The target was a PadR family transcriptional regulator from Bacillota. Its site combined a helical surface bearing tyrosine, proline and histidine side chains with a neighbouring arginine-rich stretch of strand and loop.

Target sequence: MTVDKSLLAGSTTMLVLKLLDGQDMYGYQMIEELARRSERAFALKTGTLYPLLHSLEEKELIRSYEKDEGAARPRRYYHLECKGQHLLREKEVEWATFTTAVDRVLKGGVCLGSA

Starting minibinder, 72 residues: MIERVLRALRRPARTRADRRLYRRVRRFMRRARREGISLSAILFTADNMLNEAPEGGARLKRELRRVVRAAQ

Here is the predicted structure of the unmutated complex.
């Protein structure tokens, strides 16, 4: 079962910031971790991810640095800045409000106990 | 600018891996322009696509950076 692209698009900023909450990651790592945490319901493409990362860095929500990990090419890691942490918390609250409201409308039919 | 970058990247795409990577970048850049994504975001993404590729891309990345600097 796949999630509609429009629903993913509305959550993509929040999800990317969440991946960086508490740990730094490089781009491909973020793609794999999102897929893993969502049990493959979300498939984030590099063509979507990197323009978003660029925008988030321009807004100072994240920052990047290169890390040399031995013989491999240096990887670009991303770090969640304090401004980005604040935005993430706002997005999480907004999401909780939205999902609660949606569930209330749907409650008249079927109770969905698992995500 | 995008077409100038793509023209410049075609020359160093010599290996099979380089040509596949070039086509992926070309498809992305043209789509992104059509969708209104800023030039700086497009070039940033292209640089990361070339840098993160498991094989190839070194010559393409070097040329991309040269073309971008020349246009500044």
């Amino acid at each position: 079962m796949t999630v509609d692209k429009s629903l993913l698009a509305g959550s993509t900023t929040m999800l990317v910031l969440k991946l960086l909450d508490g740990q730094d990651m490089y781009g491909y790592q973020m793609i794999e971790e999102l897929a893993r945490r969502s049990e493959r319901a979300f498939a984030l493409k590099t063509g979507t991810l990197y323009p978003l990362l660029h925008s988030l860095e321009e807004k100072e929500l994240i920052r990047s640095y290169e890390k040399d990990e031995g013989a491999a090419r240096p990887r670009r890691y991303y770090h969640l800045e304090c401004k980005g942490q604040h935005l993430l918390r706002e997005k999480e609250v907004e999401w909780a409000t939205f999902t609660t409201a949606v569930d209330r409308v749907l409650k008249g039919g079927v109770c969905l106990g698992s995500a | 600018m995008i077409e100038r970058v793509l023209r410049a990247l075609r020359r160093p795409a010599r290996t099979r891996a380089d040509r596949r990577l070039y086509r992926r970048v070309r498809r992305f850049m043209r789509r992104a322009r059509r969708e209104g994504i800023s030039l700086s975001a497009i070039l940033f993404t292209a640089d990361n696509m070339l840098n993160e590729a498991p094989e190839g891309g070194a010559r393409l990345k070097r040329e991309l950076r040269r073309v971008v600097r020349a246009a500044q």

The target's helices contributed Y28, T46, G47, Y50, P51, L53, H54 and E57, its strands E66, R75, R76 and Y78, and its loops Y26, R73 and P74. All structures and effects on binding described here were computed, and none was measured in a laboratory. Each step made one or more replacements in the parent, meaning the best binder up to that point.

In step 1 the binder was changed by A41M, in helix 3, and what followed was a predicted impairment of binding. Neither the starting design nor the variant could be placed reliably on the target, so no contacts explained the difference.

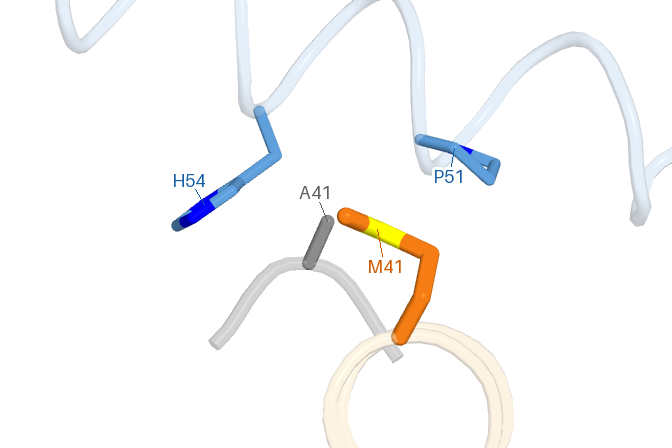
Binder replacement A41M is shown with target P51 and H54, with the old side chain gray, the new one orange and target residues blue. Each close-up shows one of several predicted models, with close polar atoms joined by dashes; the discussion ignores those that don't recur across predictions.

When the binder acquired F44Y, also in helix 3, the complex was predicted to be more stable. A well-defined binding mode appeared, with Y44 lying against target Y50 and H54 and hydrogen bonding to target Y78. Tyrosine keeps the aromatic ring and adds a hydroxyl, which probably helped fix the helix in one orientation. This variant became the parent.

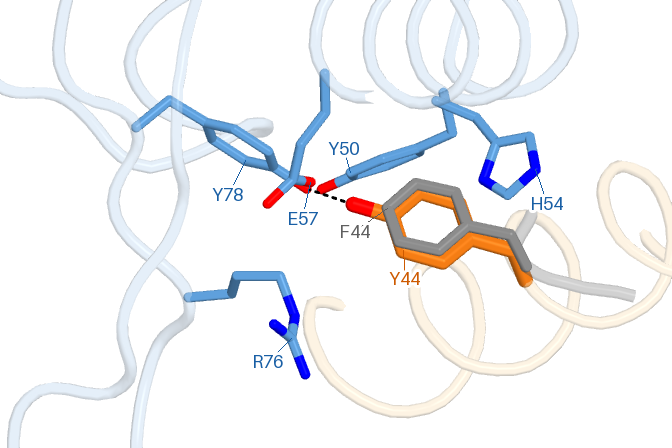
F44Y is shown with target Y50, H54, E57 and Y78.

E52R, placed in the parent's loop after helix 3, appeared strongly unfavorable to modelled binding. E52 had formed a salt bridge with target R75, and the variant had no dependable placement. Reversing the charge plausibly turned that attraction into repulsion in this parent, which stayed unchanged.

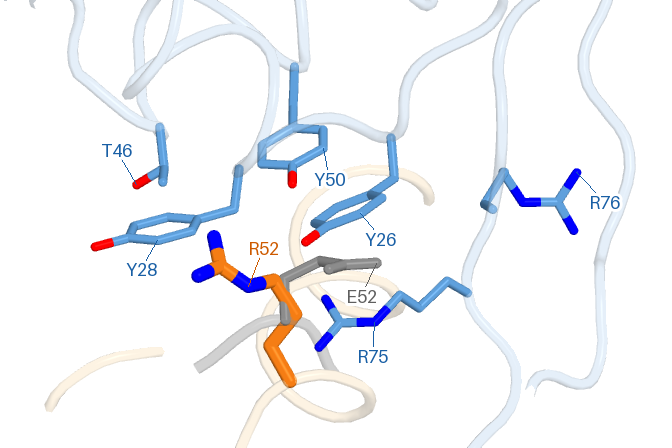
E52R is shown with target Y28, Y50, R75 and R76.

With R24A and R31I in helix 2 and A41R in helix 3, predicted binding was far weaker than for the parent. Binder R24 had lacked a steady partner, R31 had grazed target G47, and A41 had rested against target H54. The variant could not be positioned with confidence. Crowding by R41 was a possible cause, but the three effects were not separated.

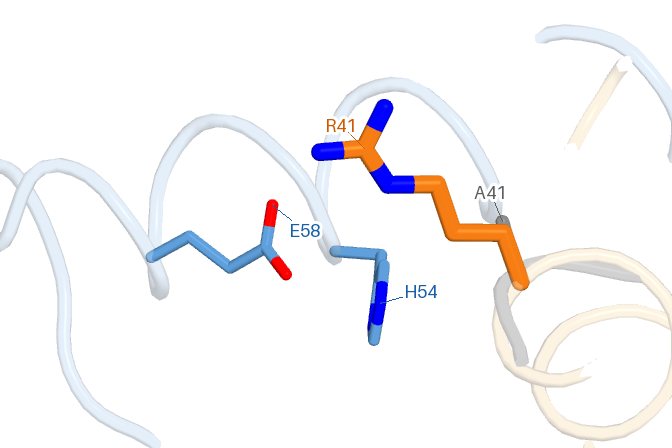
A41R is shown with target H54 and E58, with the variant laid onto the parent's pose.

Step 5 changed helix 3 by T45V, and the result was a large impairment of computed binding. T45 had sat against target Y50 and P51, and with valine the defined binding mode disappeared. The two side chains are similar in size, suggesting that threonine's hydroxyl mattered, although its contacts did not show how.

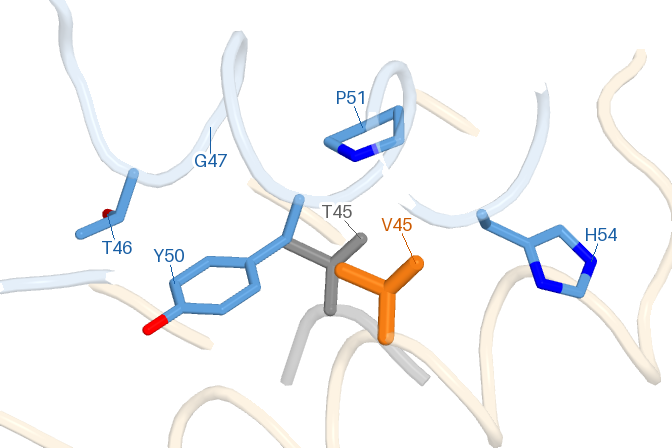
T45V is shown with target G47, Y50 and P51.

Given F28W in helix 2, the binder was expected to form a more stable complex. F28 had covered target G47 and P51. W28 kept both contacts and added a hydrogen bond to the backbone of G47. Glycine leaves its backbone accessible, which likely suited a broad ring carrying its own NH donor. F28W joined F44Y in the parent.

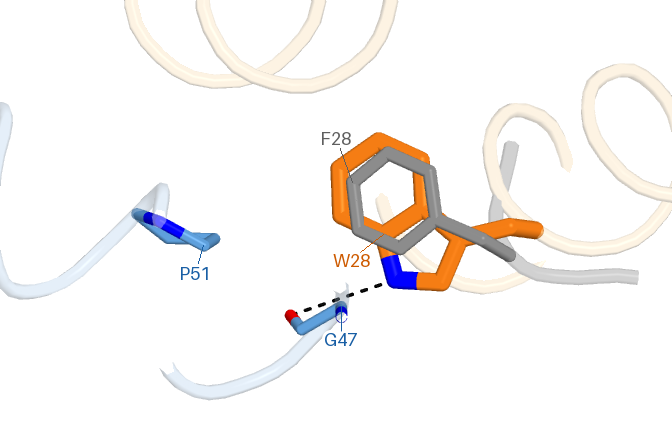
F28W is shown with target G47 and P51.

The combination of N48G in helix 3, E52R in the loop and A58E in helix 4 was predicted to be highly unfavorable in this parent. Binder N48 had leaned on target Y50 and E52 had paired with target R75, while A58 had no lasting contact. No reliable complex remained. Two contacting side chains had changed at once, and the loss could not be assigned to a single replacement.

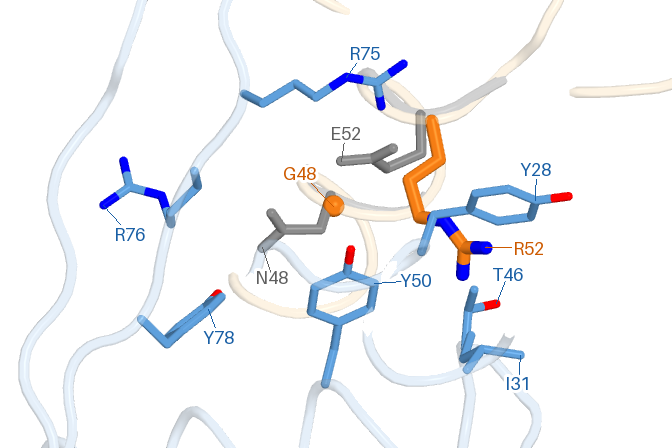
E52R and N48G are shown with target Y28, Y50 and R75, with the variant laid onto the parent's pose.

With E52R alone in place, modelled binding was far weaker than for the W28-bearing parent. As in step 3, the salt bridge to target R75 was given up and the binder's position became uncertain. The added hydrogen bond from W28 apparently could not compensate.

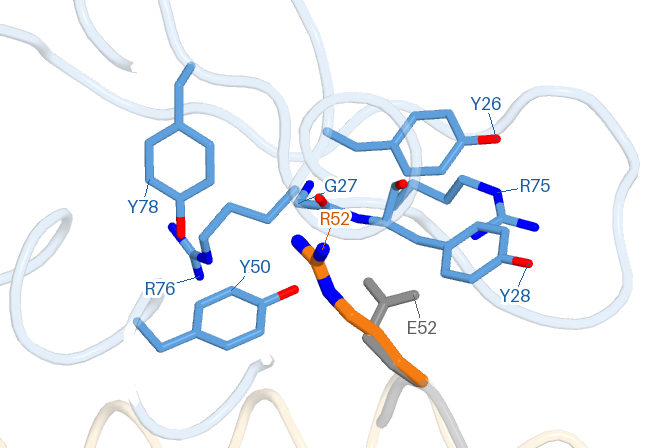
E52R is shown with target Y28, Y50 and R75, with the variant laid onto the parent's pose.

In step 9 the binder was changed by N48G alone, and predicted binding was impaired. Where asparagine had packed against target Y50, glycine only brushed it. Binder E52 gained a hydrogen bond to that tyrosine, but this seemingly did not repay the lost packing or glycine's general tendency to loosen a helix.

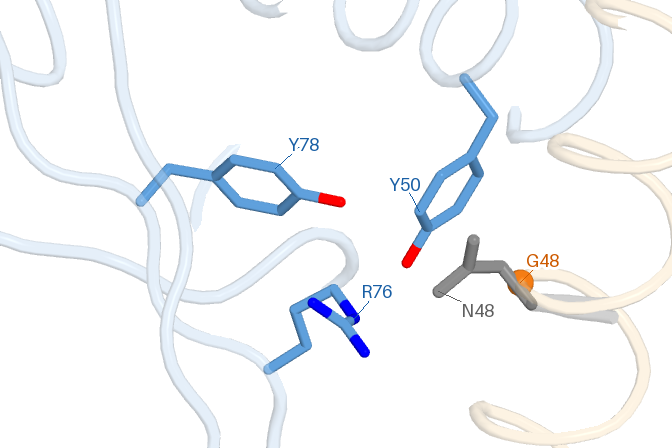
N48G is shown with target Y50, R76 and Y78.

Once the binder acquired A41F, the computed complex was much less stable. The alanine methyl had fitted against target H54, whereas the phenylalanine variant found no convincing fit. Together with the methionine and arginine variants, this suggested that the position had little room to spare.

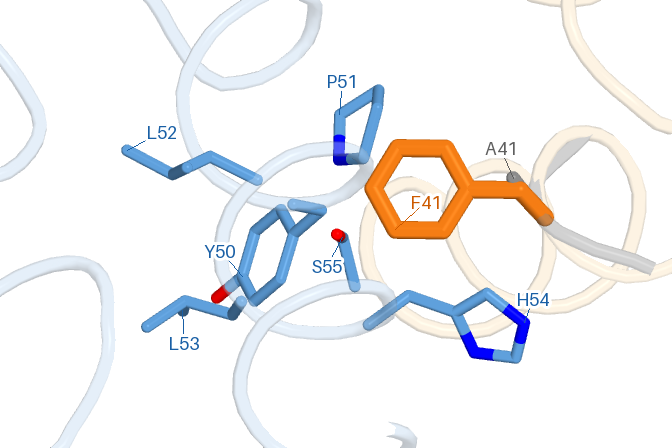
A41F is shown with target P51, L53 and H54, with the variant laid onto the parent's pose.

K61Q, introduced into helix 4, seemed favorable to predicted binding. K61 had made no consistent contact, while Q61 lightly touched target R73. So faint a contact explained little, but removing a positive charge near the target's arginines may have eased the helix's approach. The parent now carried F28W, F44Y and K61Q.

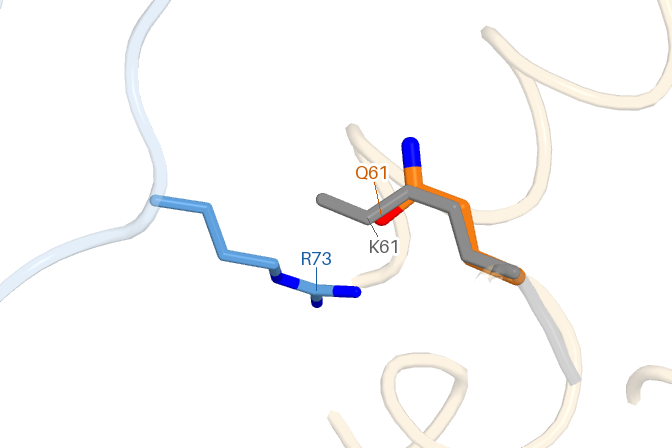
K61Q is shown with target R73.

With A41G, N48G and E52R in place, binding was predicted to be far weaker than for the new parent. There, A41 had nestled against target P51 and H54 and N48 against Y50, while E52 only skimmed target Y28 and Y50 and no longer paired with R75. The variant had no trustworthy placement. Two glycines may have cost helix 3 both packing and rigidity, though the share of E52R was unresolved.

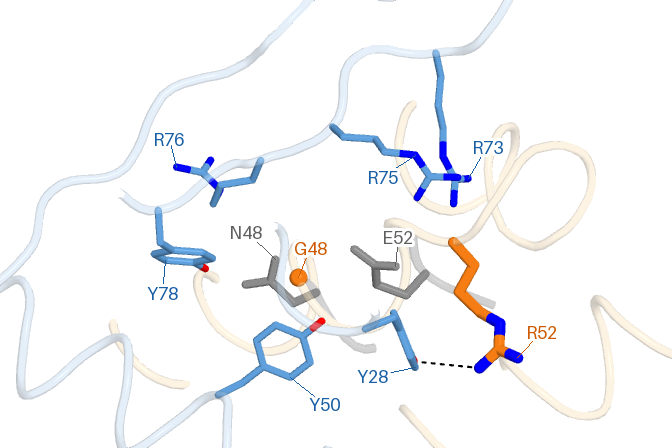
E52R and N48G are shown with target Y28, Y50, R73 and R75.

Step 13 changed the binder by A41G, N48G and, in helix 4, R59A, and a severe impairment of modelled binding followed. G41 lost target P51 and scarcely reached H54, G48 kept only a light contact with target Y50, and position 59 had no steady partner before or after. Binder Y44 gained packing with target L53 and a hydrogen bond to E57, and binder E52 settled against target Y50. These gains apparently did not offset what the three replacements removed.

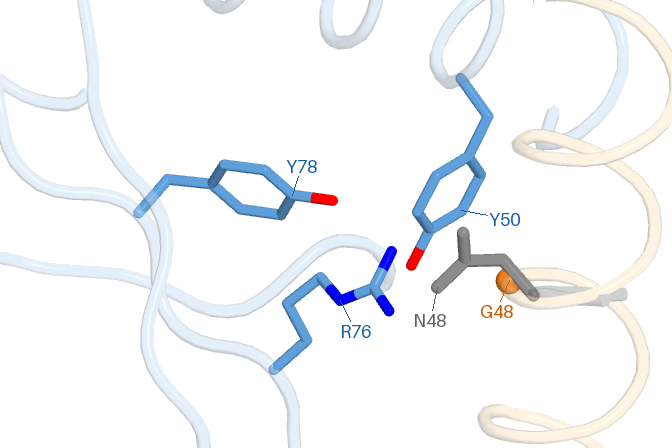
N48G, one of three replacements, is shown with target Y50, R76 and Y78.

When the same parent acquired only N48G, the complex was expected to be less stable. Packing between position 48 and target Y50 again faded, although Y44 reached target L53 and E57 and binder E52 lay against target Y28. The loss was smaller than in step 13, implying that A41G, R59A or both had done additional harm. The contacts pointed toward A41G.

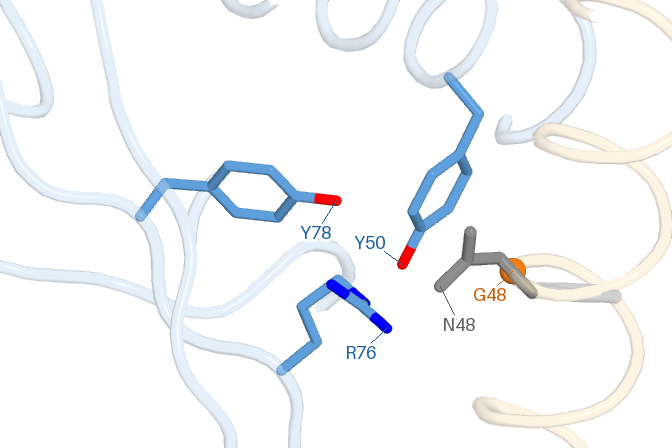
N48G is shown on its own with target Y50, R76 and Y78.

A41F, placed in the Q61-bearing parent, appeared very unfavorable to computed binding. Alanine's fit against target P51 and H54 gave way to an unresolved complex. Seeing this in two parents strengthened the inference that a bulky ring kept helix 3 from seating.

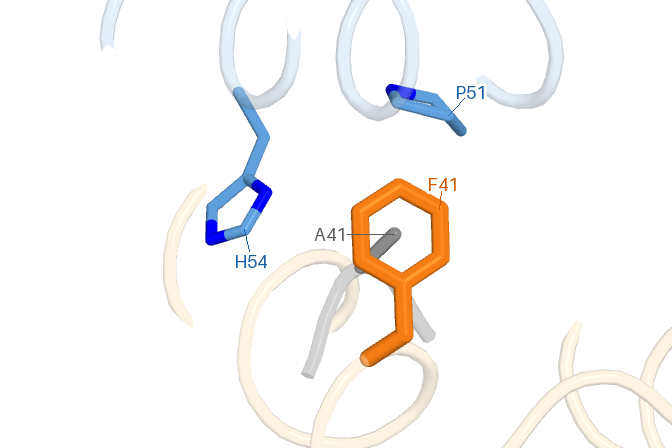
A41F is shown with target P51 and H54.

With N48G, E52R and A58E in place in step 16, predicted binding was stronger than for the parent, and all three were carried forward. Position 48 exchanged side-chain packing for a backbone hydrogen bond to target Y50. Where E52 had made only glancing contacts, R52 lay along target Y28 and formed a backbone hydrogen bond to R75. A58 had hardly reached target R73, but E58 packed against it and formed a salt bridge. Binder Y44 also gained packing with target L53 and Y78 and a hydrogen bond to E57.

The same trio had fared very poorly in step 7, and the two parents differed only by K61Q. Perhaps removing the lysine freed E58 to pair with target R73, or made the old E52 salt bridge dispensable. The gain belonged to the combination, since no variant isolated a beneficial member.

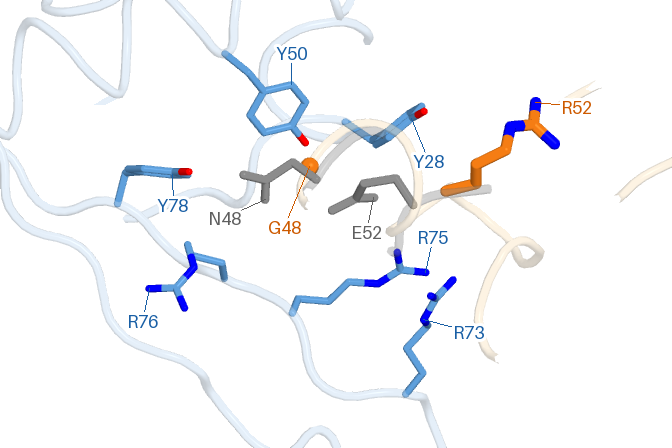
E52R and N48G are shown with target Y28, Y50, R73, R75 and Y78.

The binder was next changed by R52F in the loop and E58P and R65G in helix 4, and predicted binding fell sharply. F52 contacted target Y28 and T46 but lacked the backbone bond to R75. P58 still lay against target R73, without a salt bridge. G65 gave up a salt bridge to target E66, while also removing a positive charge close to target R76. Elsewhere, binder M49 and A53 lost their contacts with target Y28, and N51 lost a hydrogen bond to R75. Lost charge pairs and two helix-disrupting residues could all have contributed.

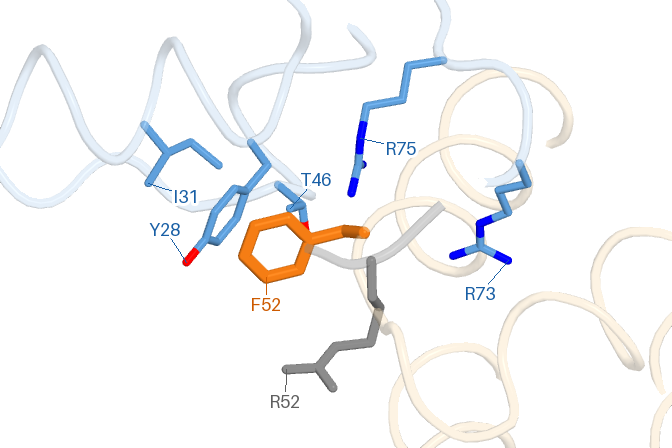
R52F is shown with target Y28, T46, R73 and R75.

With the binder carrying L50R, at the end of helix 3, the modelled complex was much less stable. L50 had made a backbone hydrogen bond to target R73, and the variant could not be reliably placed. Arginine could make the same backbone bond, so the likelier causes were repulsion from R73 or loss of leucine's packing within the binder.

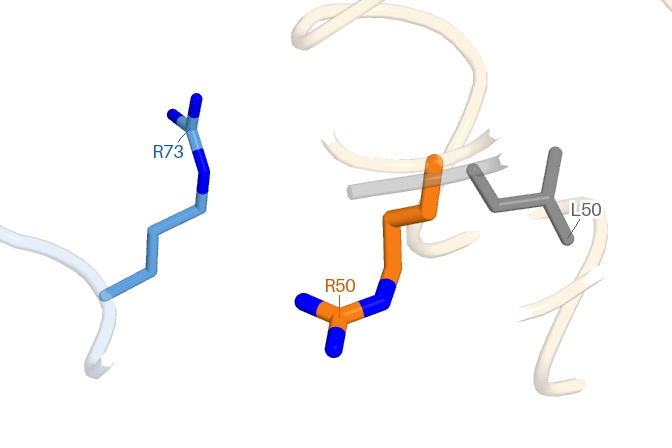
L50R is shown with target R73.

E58F, placed in the parent's helix 4, was predicted to be strongly unfavorable. Phenylalanine preserved packing with target R73 but could not form the salt bridge. Hydrogen bonds from binder S40 to target H54, L50 to R73 and N51 to R75 also disappeared. This single replacement suggested that the negative charge helped hold the wider interface in register.

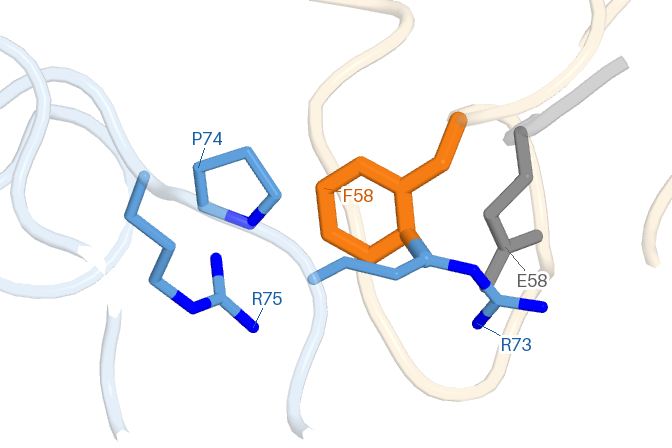
E58F is shown with target R73, P74 and R75.

The best design overall came from step 16. It carried F28W, F44Y, N48G, E52R, A58E and K61Q, had a confidently modelled interface, and was predicted to bind far better than the starting design.

Final sequence: MIERVLRALRRPARTRADRRLYRRVRRWMRRARREGISLSAILYTADGMLNRAPEGGERLQRELRRVVRAAQ

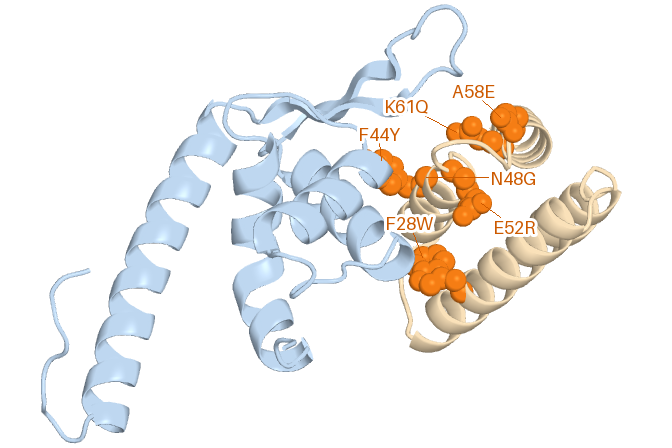
The whole final complex is shown with the target pale blue, the binder pale orange and the side chains that differ from the start as orange spheres.

Against the target's helices, the predictions favored aromatic side chains that could also hydrogen bond: binder W28 over target G47 and P51, and binder Y44 among target Y50, L53, H54, E57 and Y78. Beside these they favored a small alanine at binder position 41 and threonine at 45, with S40 bonding to target H54. Against the arginine-rich stretch they favored acidic E58 and neutral Q61, both engaging target R73, while binder R65 paired with target E66. Binder residues 48 to 56 supplied hydrogen bonds, largely through backbone, to target Y28, Y50 and R73 through R75.

The predictions disfavored bulk at binder position 41, valine at 45, arginine at 50 and loss of the acid at 58 once it was paired. Glycine at 48 and arginine at 52 were each disfavored when tried alone, and were favored only as a set with E58, in a binder that already carried Q61.